# Editing a minibinder against the copper chaperone PCu(A)C

PCu(A)C belongs to a family of bacterial chaperones that help supply copper to respiratory oxidases. The target here came from Brevundimonas, and its sequence may represent a single domain. The binding site spanned methionine-rich strands and neighbouring loops bearing arginines and prolines.

Target sequence: MKSQTLIALLPLVVLTACGNADTEPTPVNSGTPVAAADAVCRPTANGRKVTACYLTLTASTDDTLLSASSPASARAGLHESRMESNMMMMHPIEGGLPMRAGVPVAFVPGGNHIMLNDVASPLVDGDSVALTLTFDKAPDLTVTARVGQPVVADAGSAG

The starting design was a 63-residue minibinder with two helices: QYYRFSSEEEEIGALEFYDYQIKRYRRLLRRNRRNGRRARRIRRALRRTYFDYQEFRRYLERN

Structure prediction before any mutation:
């Protein structure tokens, strides 16, 4: 009745369970069906009532971003920018933006953005703006965007 | 240079054009680090674009 049976068998089982740390390439955030990062809206200089907002969204499961709104704006929408004839042209996104599980969807200058129209009060550097995002499957997500200049991501890595 | 815009949406489009061009030139500069003549040319274009961007932002603040 000595320690021979207790020691050798139990540690080996624990080691096998701990070896699964490299199986998941992206951590699953079970408490947040959609994660948002780096949310920012441009200021509205000199009585302007229109601005654009940018962020990065990552869904835990396949979904579709359908729309965006803000209490700061009477009319908000999803838009994309395209270079056409040496001009940046903006177009409404109809039908939403597909989101693949774990794949970031980036809203950056020159790509997708949230257009805020009919902005009632001036947006000034250092302010905060609430953005509410509506999905096909996930619950609504409200994020706080800073008012400032968008940080242009390093195009060589993050796209 | 002077910009005359018919709408506030076109002003946002101009800001996005500058951000797009700055991003594009930074990427091109990284890809051409070993070509000194081409790197200098890209760096000049980037500097001019950044100057024009700041001038346009000042225009928006004044007008």
């Amino acid at each position: 009745m000595k320690s021979q049976t207790l020691i050798a068998l139990l540690p080996l089982v624990v080691l096998t369970a701990c070896g699964n740390a490299d199986t998941e390439p992206t951590p699953v955030n079970s408490g947040t069906p959609v994660a948002a990062a780096d949310a920012v809206c441009r200021p509205t200089a000199n009585g302007r009532k229109v601005t654009a907002c940018y962020l990065t969204l990552t869904a835990s499961t396949d979904d579709t971003l359908l729309s965006a709104s803000s209490p700061a704006s009477a009319r908000a929408g999803l838009h994309e920018s395209r270079m056409e004839s040496n001009m940046m042209m903006m177009h409404p996104i109809e039908g939403g933006l597909p989101m693949r599980a774990g794949v970031p969807v980036a809203f950056v200058p020159g790509g997708n953005h949230i257009m805020l129209n009919d902005v009632a009060s001036p947006l000034v550097d250092g302010d905060s703006v609430a953005l509410t995002l509506t999905f096909d499957k996930a619950p609504d997500l409200t994020v706080t965007a800073r008012v400032g200049q968008p940080v242009v991501a390093d195009a060589g890595s993050a796209g | 240079q002077y910009y005359r815009f018919s709408s506030e949406e076109e002003e946002i489009g101009a800001l996005e054009f500058y951000d797009y061009q700055i991003k594009r030139y930074r990427r091109l500069l990284r890809r051409n680090r070993r070509n000194g003549r081409r790197a200098r040319r890209i760096r000049r274009a980037l500097r001019r674009t950044y100057f024009d961007y700041q001038e346009f932002r000042r225009y928006l603040e004044r007008n």

All structures and binding outcomes below came from computation, and none was measured. A script chose the edits, and each variant was built from and compared with the working design, the highest-ranked binder at that point.

## L15W

The binder's Leu15, in the first helix, rested against the target's Arg42. With tryptophan there, predicted binding was essentially unchanged, and the edit was not kept. The ring reached the target's Gln149 as well as Arg42, but the binder's Tyr53 and Arg57 lost their hold on Gln149, possibly cancelling any gain.

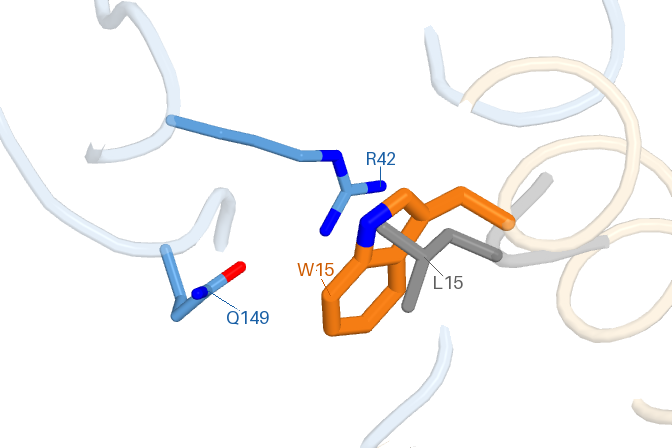
L15W beside the target's Arg42 and Gln149, with the old side chain in gray, the new one in orange and target residues in blue. Each close-up shows one of several predicted models, with close polar atoms joined by dashes; the description keeps to bonds found in a majority of the models.

## L60F

Leu60, late in the binder's second helix, hydrogen-bonded through its backbone to the target's Arg48. The phenylalanine variant ranked far lower and was dropped. Phe60 kept that bond and leaned on Arg48, but the binder's Asn63 lost its own bond to that arginine, and its Tyr53 lost one to the target's Gln149. The rigid ring may have unsettled this end of the helix.

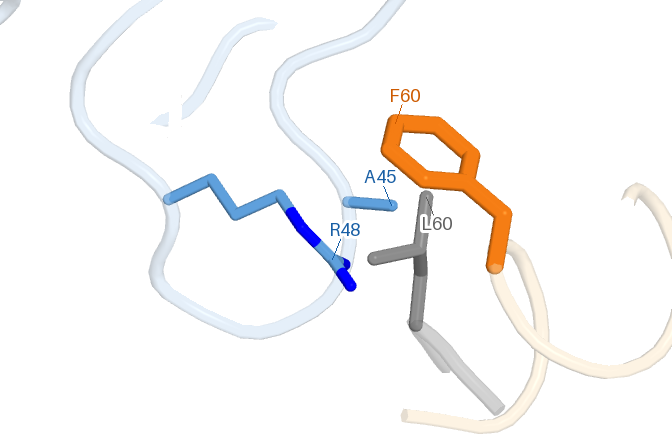
L60F with the target's Ala45 and Arg48.

## R57K

Arg57, in the binder's second helix, lay against the target's Gln149. Lysine left predicted binding about where it was and was not adopted. It only grazed Gln149, which suggested that close contact there mattered little.

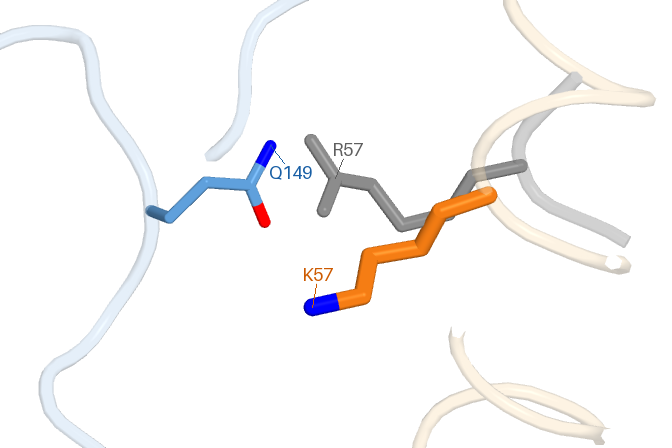
R57K near the target's Gln149.

## E8S and E16H

The binder's Glu8 touched the target's Arg48 and Val50 and hydrogen-bonded to the backbone of Lys49 and Val50. Its Glu16, also in the first helix, touched the target's Pro109 and bonded to Tyr54, Ser81 and the Gly110 backbone. The double variant ranked about level, so the working design stayed.

Ser8 lost the backbone bonds. His16 kept the bonds to Tyr54 and Ser81 and added contact with the target's Met88 and His113. Histidine's polar ring may have stood in for glutamate, though the two edits could also have offset each other.

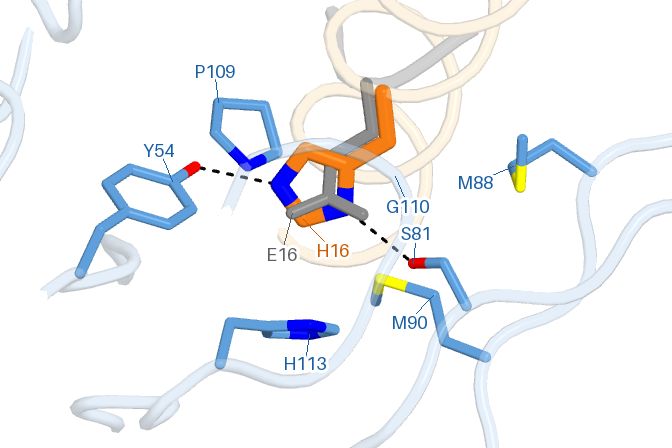
E16H among the target's Tyr54, Ser81, Met88, Pro109 and His113.

## I12V and L46V

Ile12, in the binder's first helix, sat against the target's Thr51 and Met90, while Leu46, in the second, made no lasting contact. Predicted binding improved, and this variant became the working design.

Val12 touched the target's Val50 and Met90, Val46 stayed off the interface, and the binder's Arg57 gained a salt bridge to the target's Asp125. A smaller hydrophobic side chain may have seated the first helix better, but neither edit was tested alone.

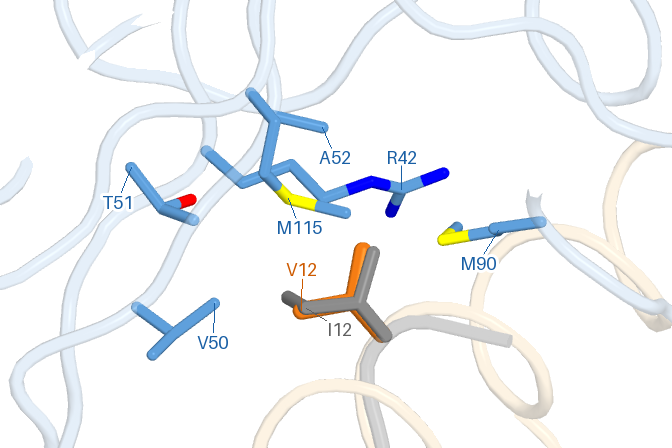
I12V amid the target's Val50, Thr51, Met90 and Met115.

## F17Y

The binder's Phe17 lay on the target's Met83. Tyrosine made no real difference to the ranking and was left behind. It kept the same contact, as might be expected when the aromatic ring against the methionine is preserved.

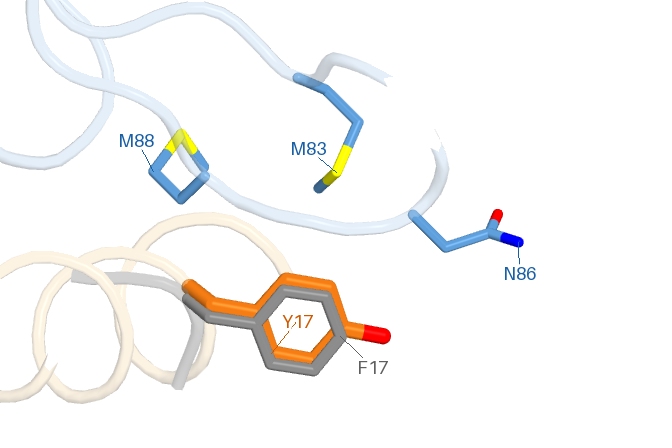
F17Y by the target's Met83, Asn86 and Met88.

## E16L and F17V

The binder's Glu16 hydrogen-bonded to the target's Tyr54, Ser81 and Gly110 backbone, and neighbouring Phe17 touched the target's Met83. Replacing them with leucine and valine sharply reduced predicted binding, and the pair was discarded.

The binder adopted a different pose, with Leu16 against the target's Arg42, Ala52, Met90 and Met115, and Val17 against Met88 and Met90. Leucine's side chain cannot hydrogen-bond and valine has no ring, so either loss might have released the helix from its original position.

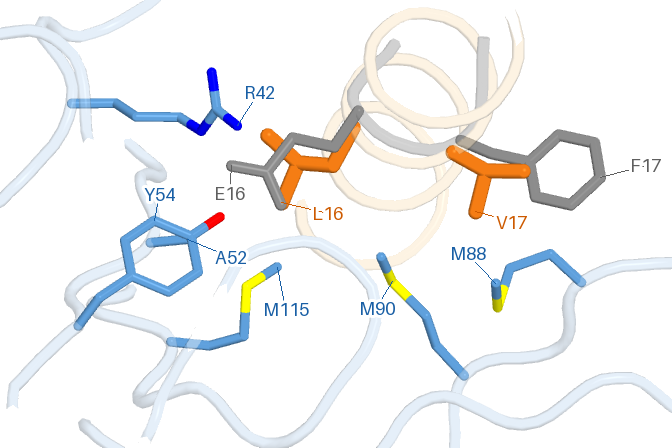
E16L and F17V near the target's Arg42, Tyr54, Met88 and Met90, with the old binder overlaid on the new pose.

## D19S

Asp19, in the binder's first helix, formed a salt bridge with the target's Arg42 and touched Pro109. The serine variant ranked higher and took over as the working design.

Ser19 kept the proline contact without the salt bridge. Elsewhere, the binder's Phe5, Glu9 and Val12 gained contact with the target's Met90, Val50 and Thr51, respectively, while a few other contacts lapsed. Partly burying a charge costs favorable interactions with water, and perhaps the bridge had not repaid that cost.

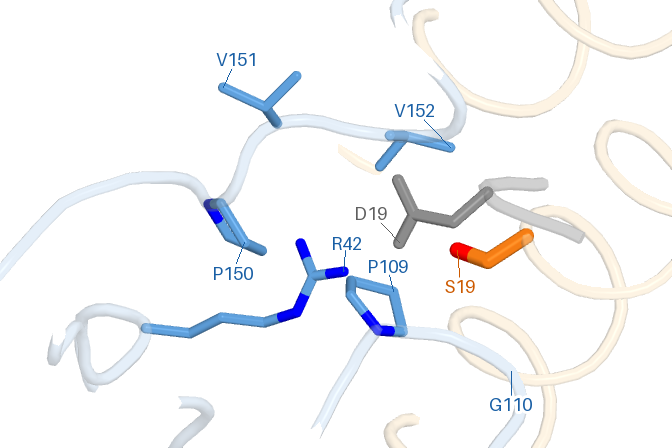
D19S with the target's Arg42, Pro109 and Val152.

## E8Q and S19D

The binder's Glu8 bonded to the backbone of the target's Lys49 and Val50, and its Ser19 touched the target's Pro109. With glutamine at 8 and aspartate back at 19, predicted binding was reduced, so neither was retained. Gln8 preserved the backbone bonds. Asp19 restored the salt bridge to the target's Arg42, but the contacts gained with serine disappeared, casting suspicion on the aspartate.

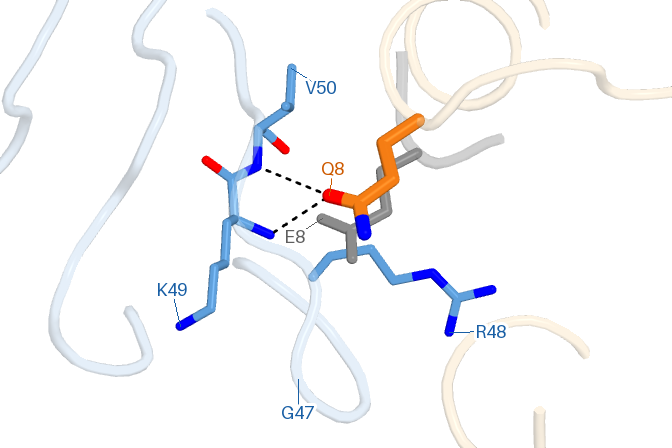
E8Q beside the target's Arg48, Lys49 and Val50.

## E8Q

Here only the binder's Glu8, bonded to that same stretch of target backbone, was replaced. The variant ranked about the same and was not kept. Glutamine made the same hydrogen bonds, so the charge appeared dispensable. This also pointed to S19D as the cause of the previous drop.

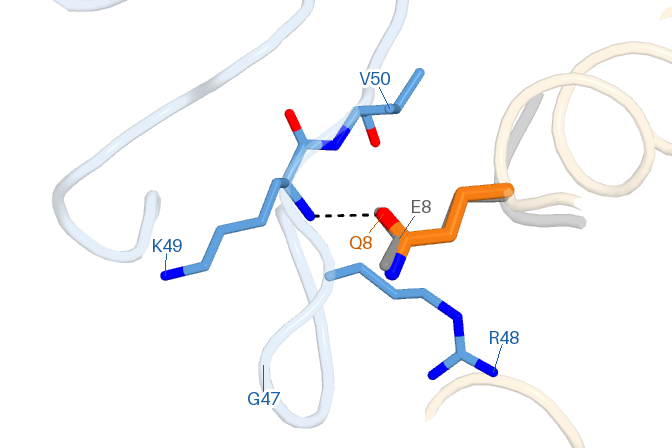
E8Q along the target's loop from Gly47 to Val50.

## V12E

The binder's Val12 now nestled among the target's Thr51, Met90 and Met115. Glutamate ranked far lower, and valine stayed. Glu12 formed a salt bridge with the target's Arg42 but lost Met90, while the binder's Glu16 lost a hydrogen bond to the target's His113. A carboxylate was probably a poor fit for this largely nonpolar patch, even with an arginine in reach.

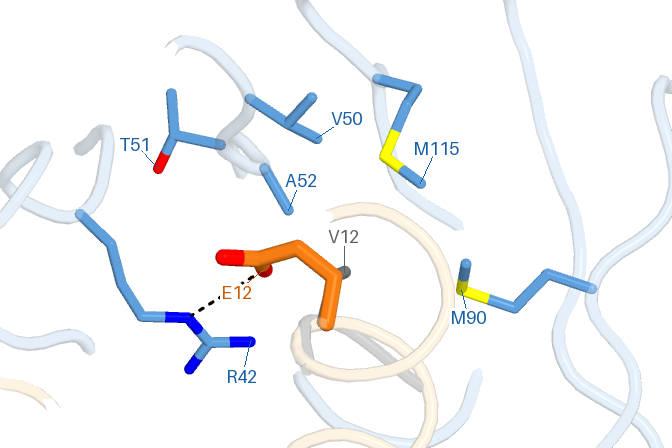
V12E among the target's Arg42, Thr51, Met90 and Met115.

## E61D

Glu61, near the end of the binder's second helix, bonded through its backbone to the target's Asn46. Predicted binding was unchanged with aspartate, which was not carried forward. The bond survived, plausibly because it did not involve the side chain.

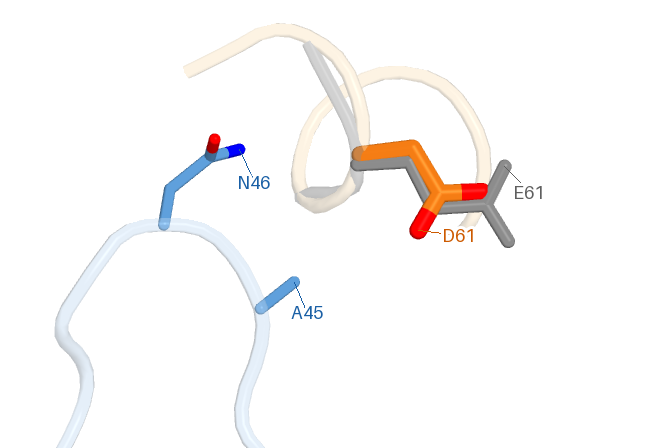
E61D next to the target's Ala45 and Asn46.

## Y50L and L60E

In the binder's second helix, Tyr50 touched the target's Ala155, and the Leu60 backbone bonded to the target's Asn46 and Arg48. Together the edits greatly reduced predicted binding and were set aside.

Leu50 made no consistent contact, and Glu60 traded the backbone bonds for a salt bridge with Arg48. The binder's Glu8 also lost its bond to the target's Val50. A looser grip on this loop could explain the drop, as could the missing tyrosine.

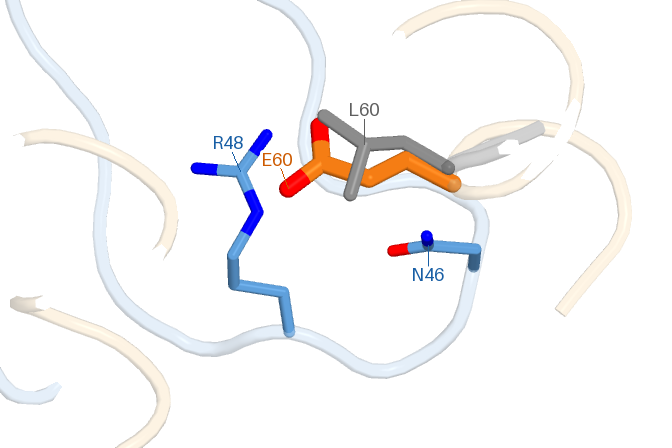
L60E with the target's Asn46 and Arg48.

## E9F and E11M

In the binder's first helix, Glu9 touched the target's Val50, and Glu11 formed a salt bridge with the target's Arg48. This more hydrophobic variant ranked lower, leaving the working design in place.

Phe9 reached the target's Met90 and Met115, while the binder's Phe5 lost Met90. Met11 still touched Arg48 but could not pair with its charge. The lost bridge or competition between the phenylalanines may have been responsible.

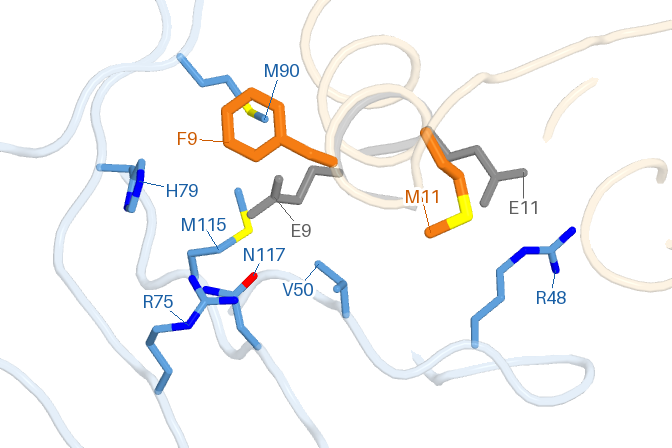
E9F and E11M near the target's Arg48, Val50, Met90 and Met115.

## K23Y and R57F

The binder's Lys23 hydrogen-bonded to the backbone of the target's Pro109 and touched Gly110. Its Arg57 met the target's Gln149 and sat close to the like-charged Arg42. Predicted binding fell steeply with the two aromatic replacements, and both were dropped.

Tyr23 found no stable partner, while Phe57 kept the Gln149 contact. Removing the charge repulsion apparently did not make up for what was lost, although the damage could not be assigned to either edit.

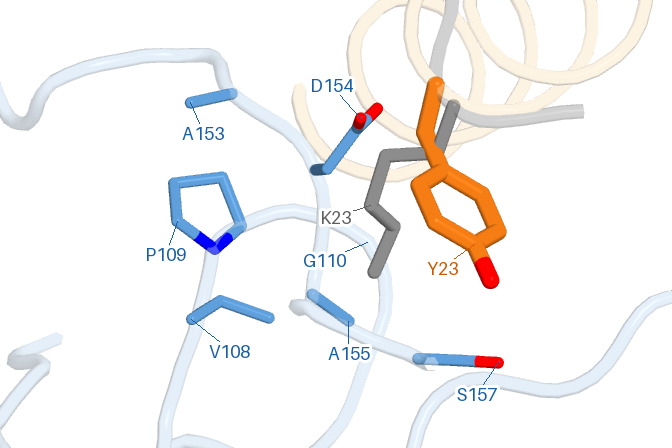
K23Y near the target's Val108, Pro109, Gly110 and Ala153.

## G13M

Gly13, in the binder's first helix, only just brushed the target's Met88 and Met90. The methionine variant ranked about equal and was not taken up. Met13 lay against the target's Met89 and Met90, but the binder's Val12 lost Met90, so one nonpolar contact may simply have replaced another.

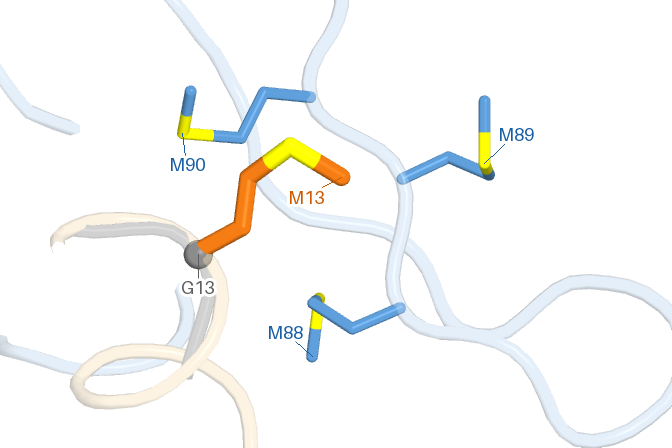
G13M beside the target's Met88, Met89 and Met90.

## Q1K

Gln1, at the tip of the binder's opening loop, made faint contact with the target's His91. Lysine left predicted binding much the same, and glutamine remained. Lys1 had no regular contact with the target, consistent with a terminus that contributed little.

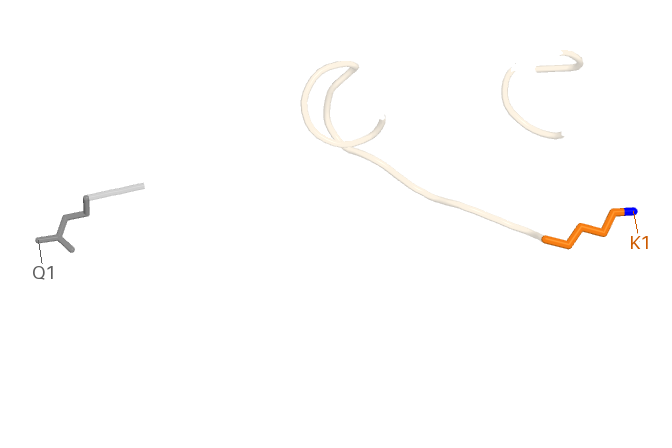
Q1K with the old binder overlaid on the new pose and no target residue close enough to draw.

## K23R and E61D

The binder's Lys23 bonded to the target's Pro109 backbone, and its Glu61 backbone to the target's Asn46. The variant ranked alongside the working design without replacing it. Asp61 kept its bond, while Arg23 only skimmed the target's Val108 and Pro109. Since E61D alone had been neutral, the lysine's hydrogen bond seemed expendable, at least when the positive charge remained.

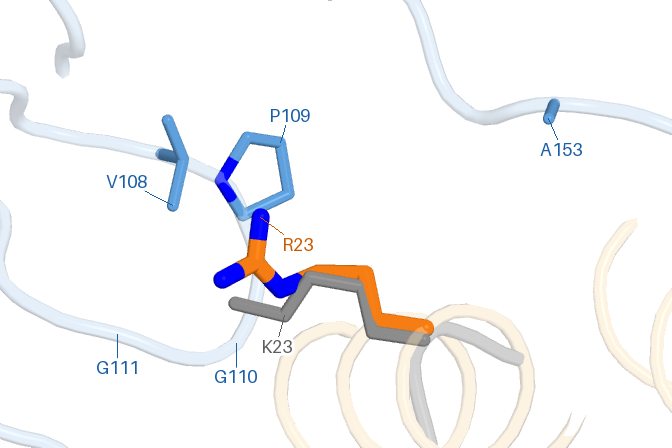
K23R by the target's Val108, Pro109 and Gly110.

## The final design

The best design overall carried I12V, D19S and L46V. It ranked far higher than the starting design, and its interface was predicted with confidence.

Final sequence: QYYRFSSEEEEVGALEFYSYQIKRYRRLLRRNRRNGRRARRIRRAVRRTYFDYQEFRRYLERN

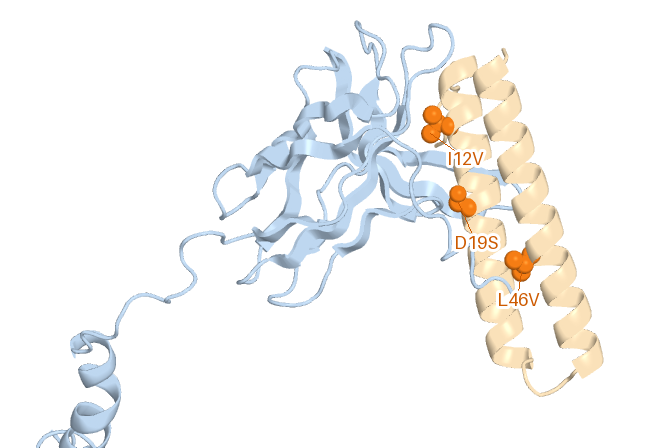
The final complex, with the target in pale blue, the binder in pale orange and side chains that differ from the start as orange spheres.

## What this target wants from a binder

The predictions placed most of the interface on the binder's first helix. They favored a compact hydrophobic residue at 12, against the target's Thr51, Met90 and Met115, and small, neutral serine over aspartate at 19, beside the target's Pro109. Position 16 appeared to need a hydrogen-bonding side chain for the target's Tyr54 and Ser81, though it was never edited alone. Either phenylalanine or tyrosine suited 17, which joined the binder's Tyr20 over the target's Met83 and Met88.

At the target's loop from Asn46 to Val50, the predictions accepted glutamate or glutamine at binder position 8 and favored keeping Leu60. Paired edits gave more tentative support for retaining the binder's Glu9, Glu11 and Tyr50, and positive residues at 23 and 57.

The edits to avoid, by these predictions, were acids at 12 or 19, phenylalanine at 60, and the combination of leucine at 16 with valine at 17. Extra bulk at 13 or 15 brought no predicted gain. Every variant that gave an edited residue a salt bridge to the target's Arg42 or Arg48 ranked lower, which suggested that fitting the surrounding surface mattered more than pairing with a nearby charge.